The surface this antibody Fv covers on its target, a DUF7660 family protein from Alteromonadales, is mostly helical. It includes a patch of aromatic side chains beside the N-terminus and a group of acidic ones around the C-terminus.

The target sequence: MNKPSVNSKSELLSLIKSLSSENPDSWENKTASDFVEALGAWLNDADGYYKNFNLAVGADTPSWQLFADAIQAARHYE

The starting Fv: VH: EVQLQQFGAELVKPGASVKISCKASGYTITSLSMDWVKQSHGKSLEWIGDIFEGIFFEVYNQKFKGKATLTVDKSSSTAYMELRSLTSEDTAIYYCARLRKKRGYHWGQGTSVTVSS VL: DIVMTQSPSSLSVSAGEKVTMSCKSSQSLLGFKRNRIRLAWYQQKPGQPPKLLISGAKTQASGVPDRFTGSGSGTDFTLTISSVQAEDLAVYYCQNLYKFPYTFGAGTKLELK

Folding the sequences together gives this model.
Amino acid sequence: MNKPSVNSKSELLSLIKSLSSENPDSWENKTASDFVEALGAWLNDADGYYKNFNLAVGADTPSWQLFADAIQAARHYE
Amino acid sequence: EVQLQQFGAELVKPGASVKISCKASGYTITSLSMDWVKQSHGKSLEWIGDIFEGIFFEVYNQKFKGKATLTVDKSSSTAYMELRSLTSEDTAIYYCARLRKKRGYHWGQGTSVTVSS
Amino acid sequence: DIVMTQSPSSLSVSAGEKVTMSCKSSQSLLGFKRNRIRLAWYQQKPGQPPKLLISGAKTQASGVPDRFTGSGSGTDFTLTISSVQAEDLAVYYCQNLYKFPYTFGAGTKLELK
Repeated sequence: MNKPSVNSKSELLSLIKSLSSENPDSWENKTASDFVEALGAWLNDADGYYKNFNLAVGADTPSWQLFADAIQAARHYE
Repeated sequence: EVQLQQFGAELVKPGASVKISCKASGYTITSLSMDWVKQSHGKSLEWIGDIFEGIFFEVYNQKFKGKATLTVDKSSSTAYMELRSLTSEDTAIYYCARLRKKRGYHWGQGTSVTVSS
Repeated sequence: DIVMTQSPSSLSVSAGEKVTMSCKSSQSLLGFKRNRIRLAWYQQKPGQPPKLLISGAKTQASGVPDRFTGSGSGTDFTLTISSVQAEDLAVYYCQNLYKFPYTFGAGTKLELK
């Protein structure tokens, strides 16, 4: 499974535009409050994911990829 | 209604590979994690891994790295687990299970894999 | 890895009796939001897949009879069956859903006398 790279502000904005066009009924987290909670839950757990997938991205170091991963996960995570 | 369809049995030879399917219906397969669990004869449940295709993550139990490969085909709404280099220790029932928000599994019926020695 | 320890390994009881069984985790299972306990209980009858009984340590899954209750927090959890019925004969498992790997306990087997 090949995760798309997000290595710049413009790539992140393109992703956000795509996510904002999704049908909101397809998201598990439908309110802003639930989404923000999910961001926190993802970041709190992220080491488990990155240890298994790609060690170039760490949960403790800010990056465009970490931001992209977190907002995608926050649609469904808890 | 959520359903996870697995086929009941696979008989395989040592050294071969097997690919087990899990067809999901009643939800969008890419929106939630699909986990795989091994149940050895009459006993323990072992977590194999998690694939969350919609966010491009897969995670394996260290014990099963190199043994199991998880994939999802979203066009057919089917999750797969491939087990390679089979030995008698791989004889078990293998479940797919949908995980929603870390609240517990909705389980498939299981596929019995028998590795004949 | 989080170790899940269930006790006892088996129970033999009469119908109508109250049953409790223990599950202990080697680490806290409290999630990021502290009211979210990442523990599940499952019932597995012979020849069947496991079935979710309790999520979040305390919340009954849909369709689960009221006689099944979960309690505890942190690292110590209990599943209680207030009045055992013949259909409750099964193995009961707890599972860590806090962090990978999502480990299971070894199970508690419930039998009728």

All structures here were modelled, so every effect on binding is a prediction, not a measurement. Numbering runs sequentially along each chain. Binder residues are marked VH or VL, and unmarked residues are the target's. Each mutant was built on, and compared with, the best design so far, the incumbent.

The first mutant combined VH Lys101Ala, VH Lys102Arg and VL Phe32Lys. The two CDR-H3 lysines had reached Glu28, Asn29, Asp45, Tyr77 and Glu78, while the phenylalanine lay against Gly40, Ala41 and Asn44. With these mutations, the Fv was predicted to bind far more loosely. No reliable pose emerged, so blaming the loss of a positive charge and a ring is only a guess.

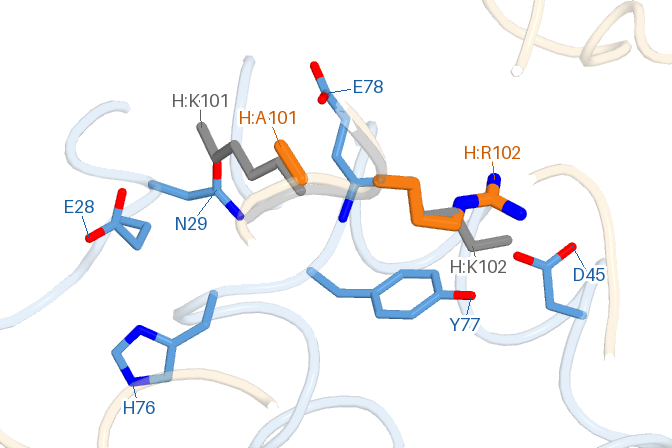
VH Lys101Ala and Lys102Arg, overlaid on the earlier pose near Glu28, Asp45 and Tyr77, with old side chains gray, new ones orange and target residues blue. The close-ups each come from a single predicted structure, whose polar contacts are dashed; a bond that most other predictions lack is treated as absent in the text.

Next came VH Lys101Arg, VL Lys33Phe and VL Arg36Lys. The VH lysine had hydrogen-bonded to Glu28 and Asn29, and both VL residues had formed salt bridges with Glu37. Against the incumbent, predicted binding was stronger, and all three mutations were kept. VH Arg101 hydrogen-bonded to Tyr77 and Glu78, VL Phe33 covered Glu37, Gly40 and Ala41, and VL Lys36 made no lasting contact. Glycine and alanine leave a helix face open, which may have suited the flat ring.

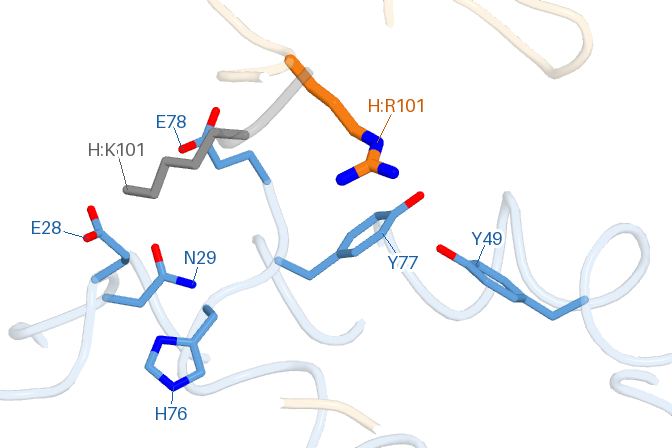
VH Lys101Arg beside Glu28, Asn29, Tyr77 and Glu78.

VH Thr30Trp, Phe57Thr and Arg100Ile replaced residues that had, respectively, brushed His76, leaned on Trp42 and Tyr49, and paired with Glu28 and Glu78. Here the mutations sharply lowered predicted binding. VH Trp30 reached Ser26, but VH Thr57 missed Trp42 and VH Ile100 could form no salt bridges. Those losses probably outweighed the gain.

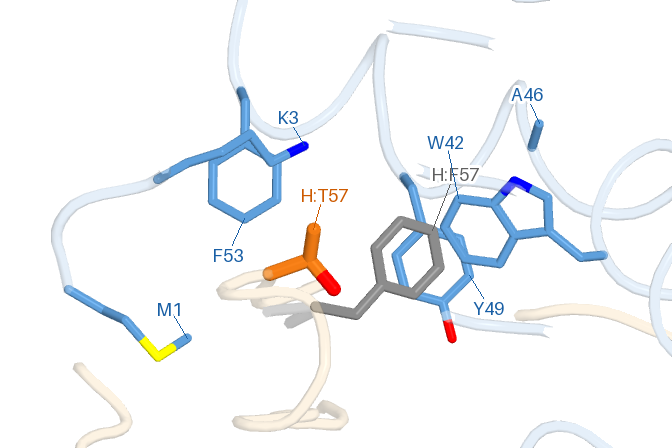
VH Phe57Thr among Trp42, Tyr49 and Phe53.

VH Arg101His and Lys102Arg changed neighbours that both touched Glu78, the first also bonding to Tyr77 and the second to Glu37. This mutant underperformed the incumbent in the prediction. VH Arg102 paired with Asp45 instead of Glu37, VH His101 lacked the Tyr77 bond, and VH Arg100 lost its bridge to Glu78. A mostly neutral histidine may be a poorer partner for this acidic region.

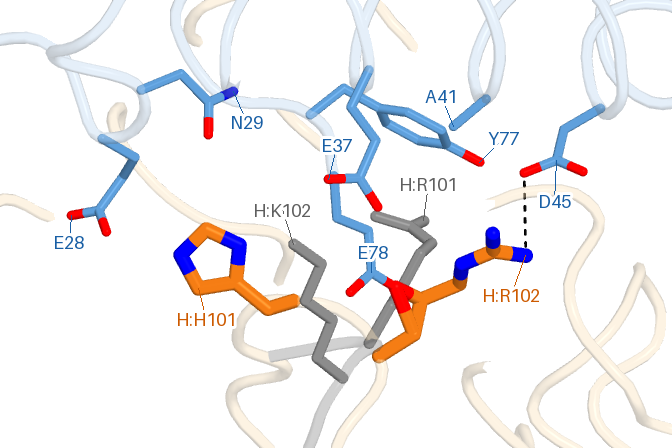
VH Arg101His and Lys102Arg near Glu37, Asp45, Tyr77 and Glu78.

Two glycines were replaced in VH Gly54Ala and VL Gly31Asn. The first had made a backbone hydrogen bond to Arg75, and the second had no regular partner. The calculation suggested better binding, and this mutant became the incumbent. VH Ala54 kept the bond and added packing against His76, while VL Asn31 grazed Asn44 and Asp45. Either substitution might also have stiffened its loop.

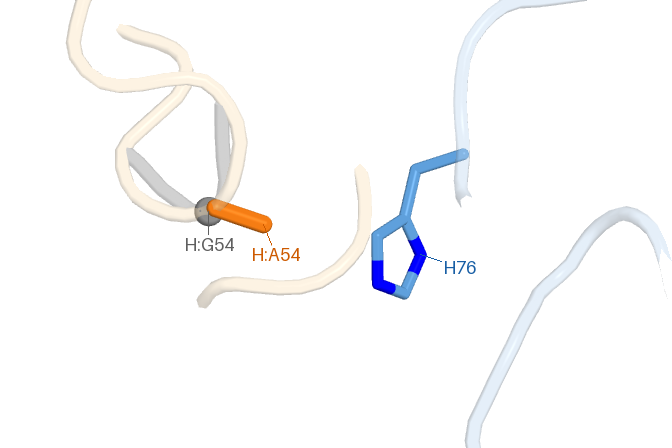
VH Gly54Ala next to His76.

The following mutant carried VH Ile55Leu, VH Phe57Ile and VL Phe33Tyr. Both VH residues had rested on Trp42 and Tyr49, and the VL ring had stretched from Glu37 to Asn44. It was predicted to engage the target less tightly than the incumbent. VH Leu55 left those aromatics for Tyr77, VH Ile57 lacked its predecessor's contacts with Lys3, Tyr50 and Phe53, and VL Tyr33 lost Glu37. Even conservative swaps apparently disturbed the fit when combined.

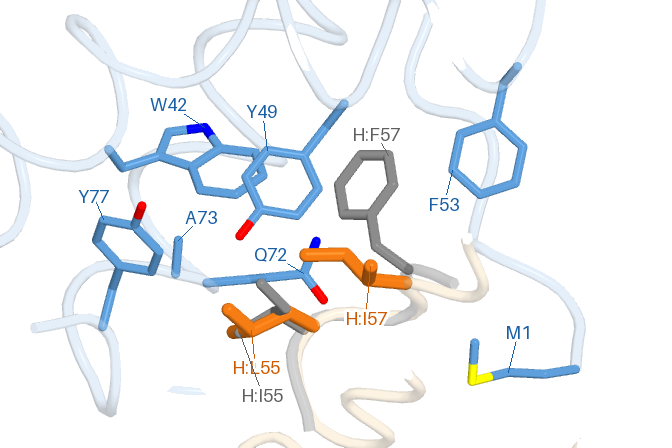
VH Phe57Ile and Ile55Leu with Trp42, Tyr49, Phe53 and Ala73.

VH Arg100Tyr, VL Phe33Trp and VL Phe100Leu altered a salt bridge to Glu28, the ring over Gly40 and Ala41, and another ring on Gly48 and Tyr49. Once they were in place, modelled binding was much looser. VL Trp33 kept most of the old contacts, but VH Tyr100 and VL Leu100 only skimmed their partners, making those two the likelier causes.

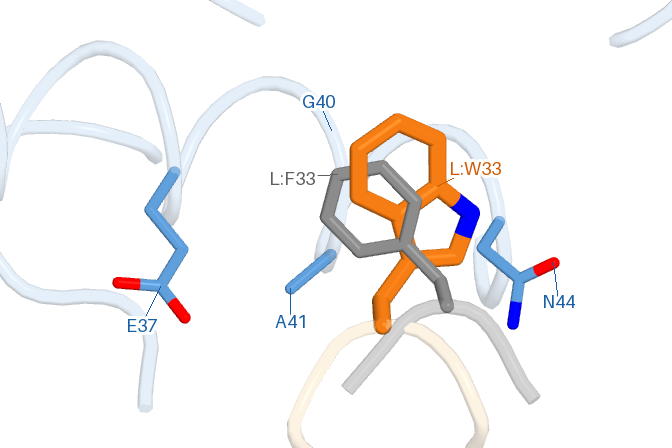
VL Phe33Trp against Glu37, Gly40, Ala41 and Asn44.

VH Phe56Asp came with VL Arg34Ser. The phenylalanine had covered Met1 through Pro4 and Gln72, while the arginine had paired with Glu37 and touched Ala41 and Glu78. Compared with the incumbent, computed binding was weaker. VH Asp56 held only Lys3 and Pro4, and VL Ser34 fell out of contact. Less packing and a more negative binder both plausibly hurt against this acidic surface.

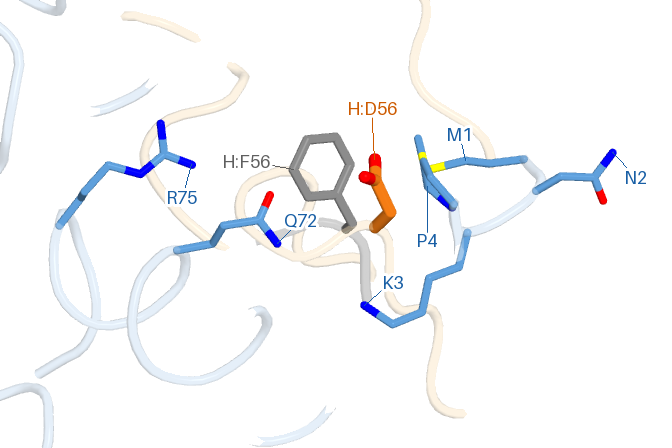
VH Phe56Asp alongside Met1, Asn2, Lys3, Pro4 and Gln72.

VH Phe56Asp and VL Arg34Ser were then joined by VH Phe57Gln, whose original ring had sat among Lys3, Trp42, Tyr49, Tyr50 and Phe53. This combination greatly lowered predicted binding. VH Gln57 made only glancing contacts, and VH Asp56 retained just Lys3. Since the pair alone had cost less, the glutamine seems to have added the damage, probably because a polar amide suits the aromatic patch poorly.

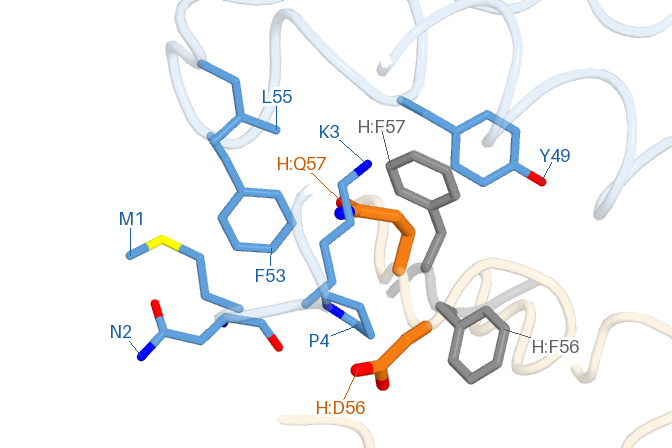
VH Phe57Gln and Phe56Asp near Met1, Lys3, Tyr49 and Phe53.

VH Ser31Arg, VH Ile55Pro and VL Phe33Ser changed a residue bonded through its backbone to His76, one nestled against Trp42, Tyr49 and Ala73, and the ring over Gly40 and Ala41. In the model, the mutant fell short of the incumbent. VH Arg31 hydrogen-bonded to Ser26, but VH Pro55 shifted toward Asp69 and Gln72, and VL Ser33 lost hold of the helix. Reduced hydrophobic packing is a reasonable explanation.

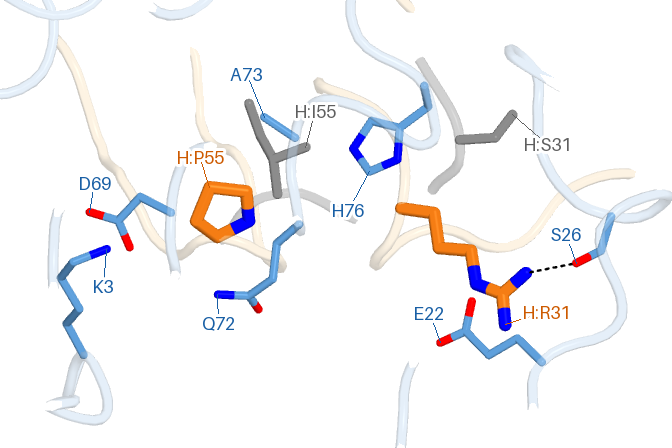
VH Ile55Pro and Ser31Arg with Ser26, Asp69, Gln72 and His76.

Next were VH Ile51Leu, VL Arg34Asp and VL Phe100Ser, at positions that had grazed Met1, paired with Glu37, and covered Gly48 and Tyr49. The prediction pointed to poorer binding. VH Leu51 settled against Met1, but VL Ser100 hardly reached Gly48, and VL Asp34 put a negative charge beside Glu37. Repulsion likely compounded the loss of the ring.

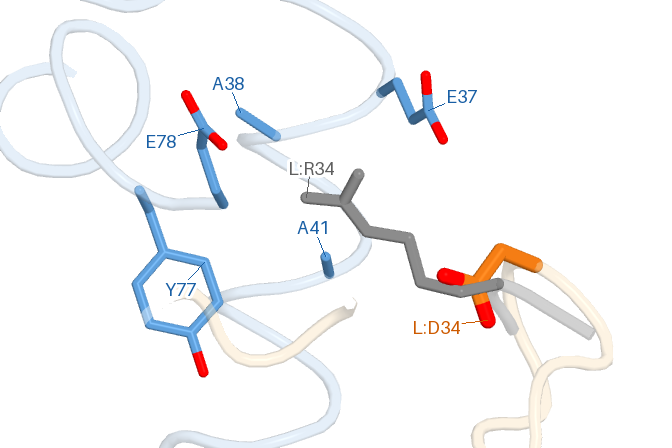
VL Arg34Asp near Glu37, Ala41 and Glu78.

VH Glu53Asp, VH Phe57Met and VL Arg34Ser changed contacts with Met1, the aromatic patch and Glu37, respectively. The mutant was expected to engage the target about as tightly as the incumbent, and it was not kept. VH Asp53 still touched Met1, and VH Met57 retained Lys3, Tyr49, Tyr50 and Phe53, suggesting that a ring was not essential there. New hydrogen bonds from VH Ser33 and VH Asp50 to Tyr49 may have offset the lost Glu37 salt bridge.

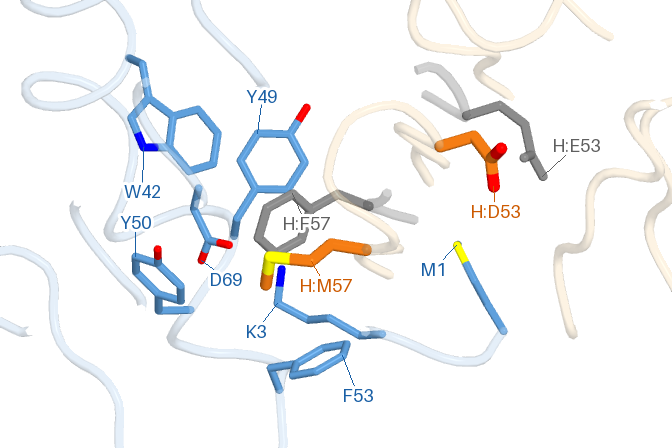
VH Phe57Met and Glu53Asp among Met1, Lys3, Tyr49 and Phe53.

VH Phe57Trp, VH Val59Leu and VL Phe100Ile all replaced residues touching Tyr49. With these substitutions, the Fv was predicted to bind far more loosely. VH Trp57 reached Tyr77 but gave up Lys3, Tyr50 and Phe53, while VH Leu59 added Phe53 and VL Ile100 moved to Asn52. Two enlarged side chains may have crowded the patch just as the VL ring was removed.

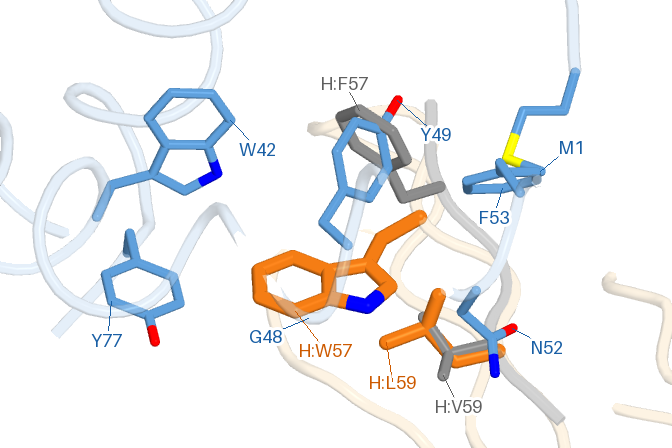
VH Phe57Trp and Val59Leu around Trp42, Tyr49, Asn52 and Phe53.

VH Ile29Ser and VL Tyr98Asn changed two residues with no consistent target contact. Set against the incumbent, predicted binding was roughly equivalent, so neither was carried forward. VH Ser29 touched Trp27 and hydrogen-bonded to Glu28, while VL Asn98 stayed out of contact. Gains and losses may have cancelled, since VH Leu32 let go of Glu28.

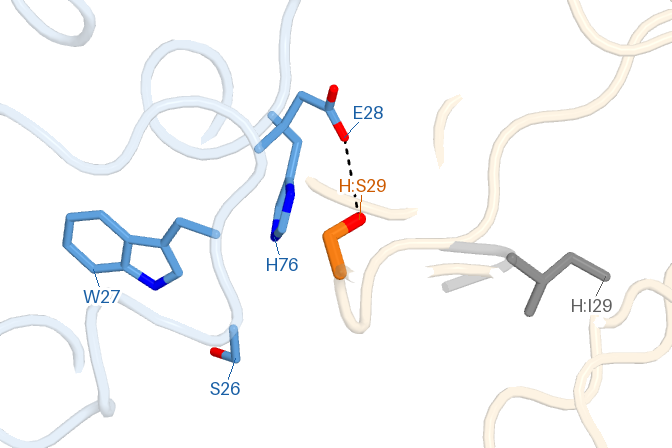
VH Ile29Ser near Ser26, Trp27 and Glu28, with the old binder overlaid on the new pose.

Another mutant combined VH Ile29Ser, Met34Ile and Phe57Ile. Of the original residues, only the phenylalanine had steadily touched the target, at Lys3 and the aromatic patch. Here the mutations raised predicted binding, and all were adopted. VH Ser29 hydrogen-bonded to His76, neighbouring VH Thr30 paired backbones with Ser26, and VH Ile57 lay against Lys3, Tyr49 and Phe53. VH Ile34 stayed off the target, though it might have reshaped CDR-H1. The other two mutations had each appeared in mutants that brought no gain, so the credit belongs to the combination.

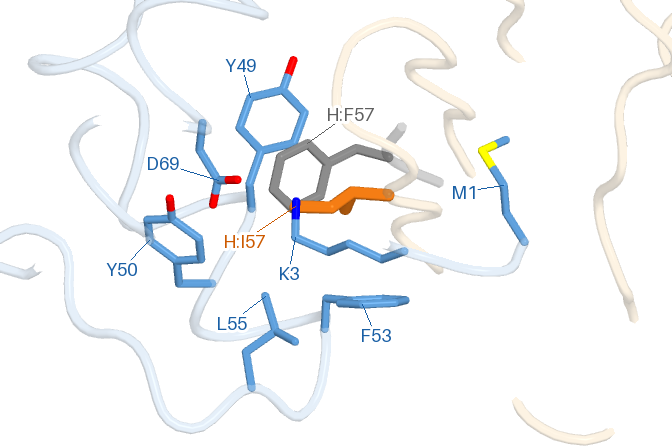
VH Phe57Ile beside Lys3, Tyr49, Tyr50 and Phe53.

VH Ala54Gly, Arg100Tyr and Lys102Arg followed. The alanine had touched His76, the arginine had bridged Glu28 and Glu78, and the lysine had hydrogen-bonded to Tyr77. The mutant was computed to underperform the incumbent by a wide margin. All those interactions disappeared, although VH Arg102 still lay against Tyr77. The salt bridges may have mattered most, as the earlier mutants lacking VH Arg100 had also dropped steeply.

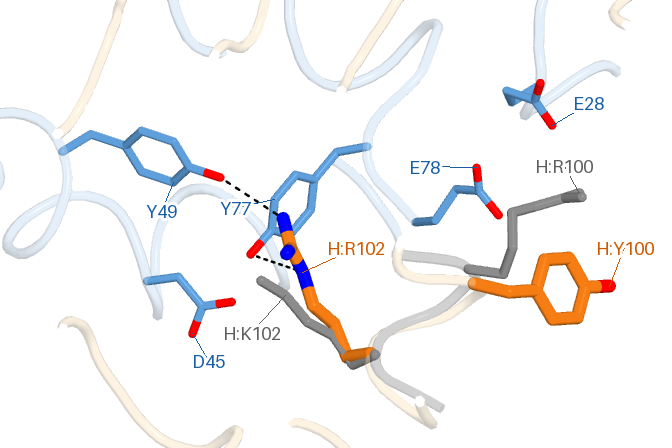
VH Lys102Arg and Arg100Tyr with Glu28, Asp45, Tyr77 and Glu78.

VH Ser31His, Asp50Leu and Arg101Ser replaced residues that had rested on His76, brushed Tyr49 and held Glu78. Modelling suggested poorer binding. VH His31 gained a hydrogen bond to Arg75, but VH Leu50 added no packing, VH Ser101 scarcely reached Glu78, and VH Ile57 lost Tyr49. Removing a long, positive side chain near the C-terminus probably contributed.

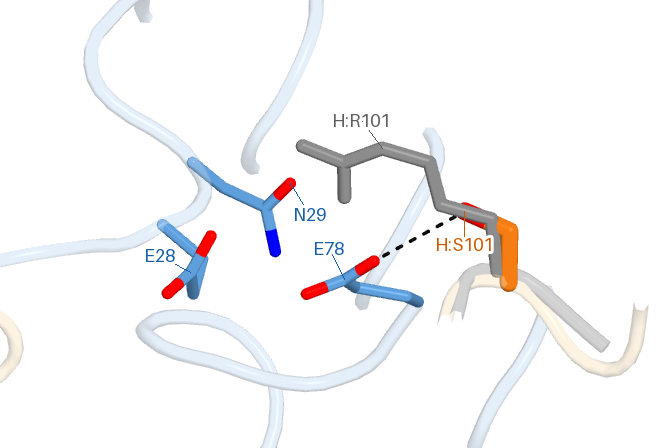
VH Arg101Ser near Glu28, Asn29 and Glu78.

VH Ala54Lys, Ile55Lys and Ile57Trp altered a stretch of CDR-H2 that had covered His76, Trp42, Tyr49, Phe53 and Ala73. The mutant was predicted to engage the target far less tightly than the incumbent. It could not be placed with confidence, so contacts offer no explanation, but two charges and a bulky ring would plausibly fit this hydrophobic site badly.

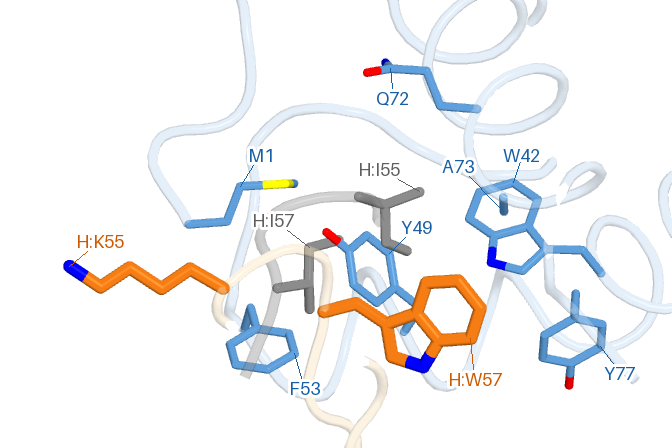
VH Ile57Trp and Ile55Lys with Trp42, Tyr49, Phe53 and Ala73.

The best design overall was therefore the one completed by VH Ile29Ser, Met34Ile and Phe57Ile. It also carried VH Gly54Ala and Lys101Arg, plus VL Gly31Asn, Lys33Phe and Arg36Lys. Its predicted binding was far better than the starting Fv's, and its interface was modelled with confidence.

Its sequence: VH: EVQLQQFGAELVKPGASVKISCKASGYTSTSLSIDWVKQSHGKSLEWIGDIFEAIFIEVYNQKFKGKATLTVDKSSSTAYMELRSLTSEDTAIYYCARLRRKRGYHWGQGTSVTVSS VL: DIVMTQSPSSLSVSAGEKVTMSCKSSQSLLNFFRNKIRLAWYQQKPGQPPKLLISGAKTQASGVPDRFTGSGSGTDFTLTISSVQAEDLAVYYCQNLYKFPYTFGAGTKLELK

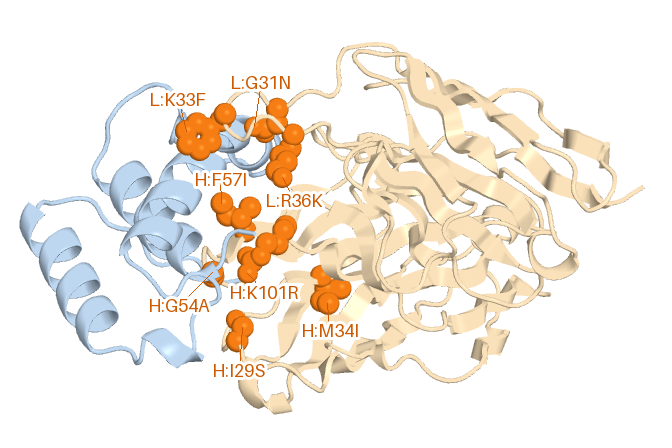
The whole final complex, with the target pale blue, the binder pale orange and side chains that differ from the start as orange spheres.

Because mutations came in groups, preferences at single positions remain inferences. The predictions favored a hydrophobic CDR-H2 over the aromatic patch and N-terminus: rings at VH 52 and 56, a small alanine at VH 54, isoleucine at VH 55, and isoleucine, methionine or phenylalanine at VH 57, depending on the accompanying changes. Around Glu28, Tyr77 and Glu78 they favored a positive CDR-H3, with arginines at VH 100 and 101 and lysine at VH 102.

On the light chain, they favored phenylalanines at VL 33 and 100, lying over Gly40 and Gly48. Arginine at VL 34 suited Glu37, though one mutant did without it at no net cost. They argued against polar residues or tryptophan at VH 57, stripping positive charge from CDR-H3, and placing an acid at VH 56 or beside Glu37.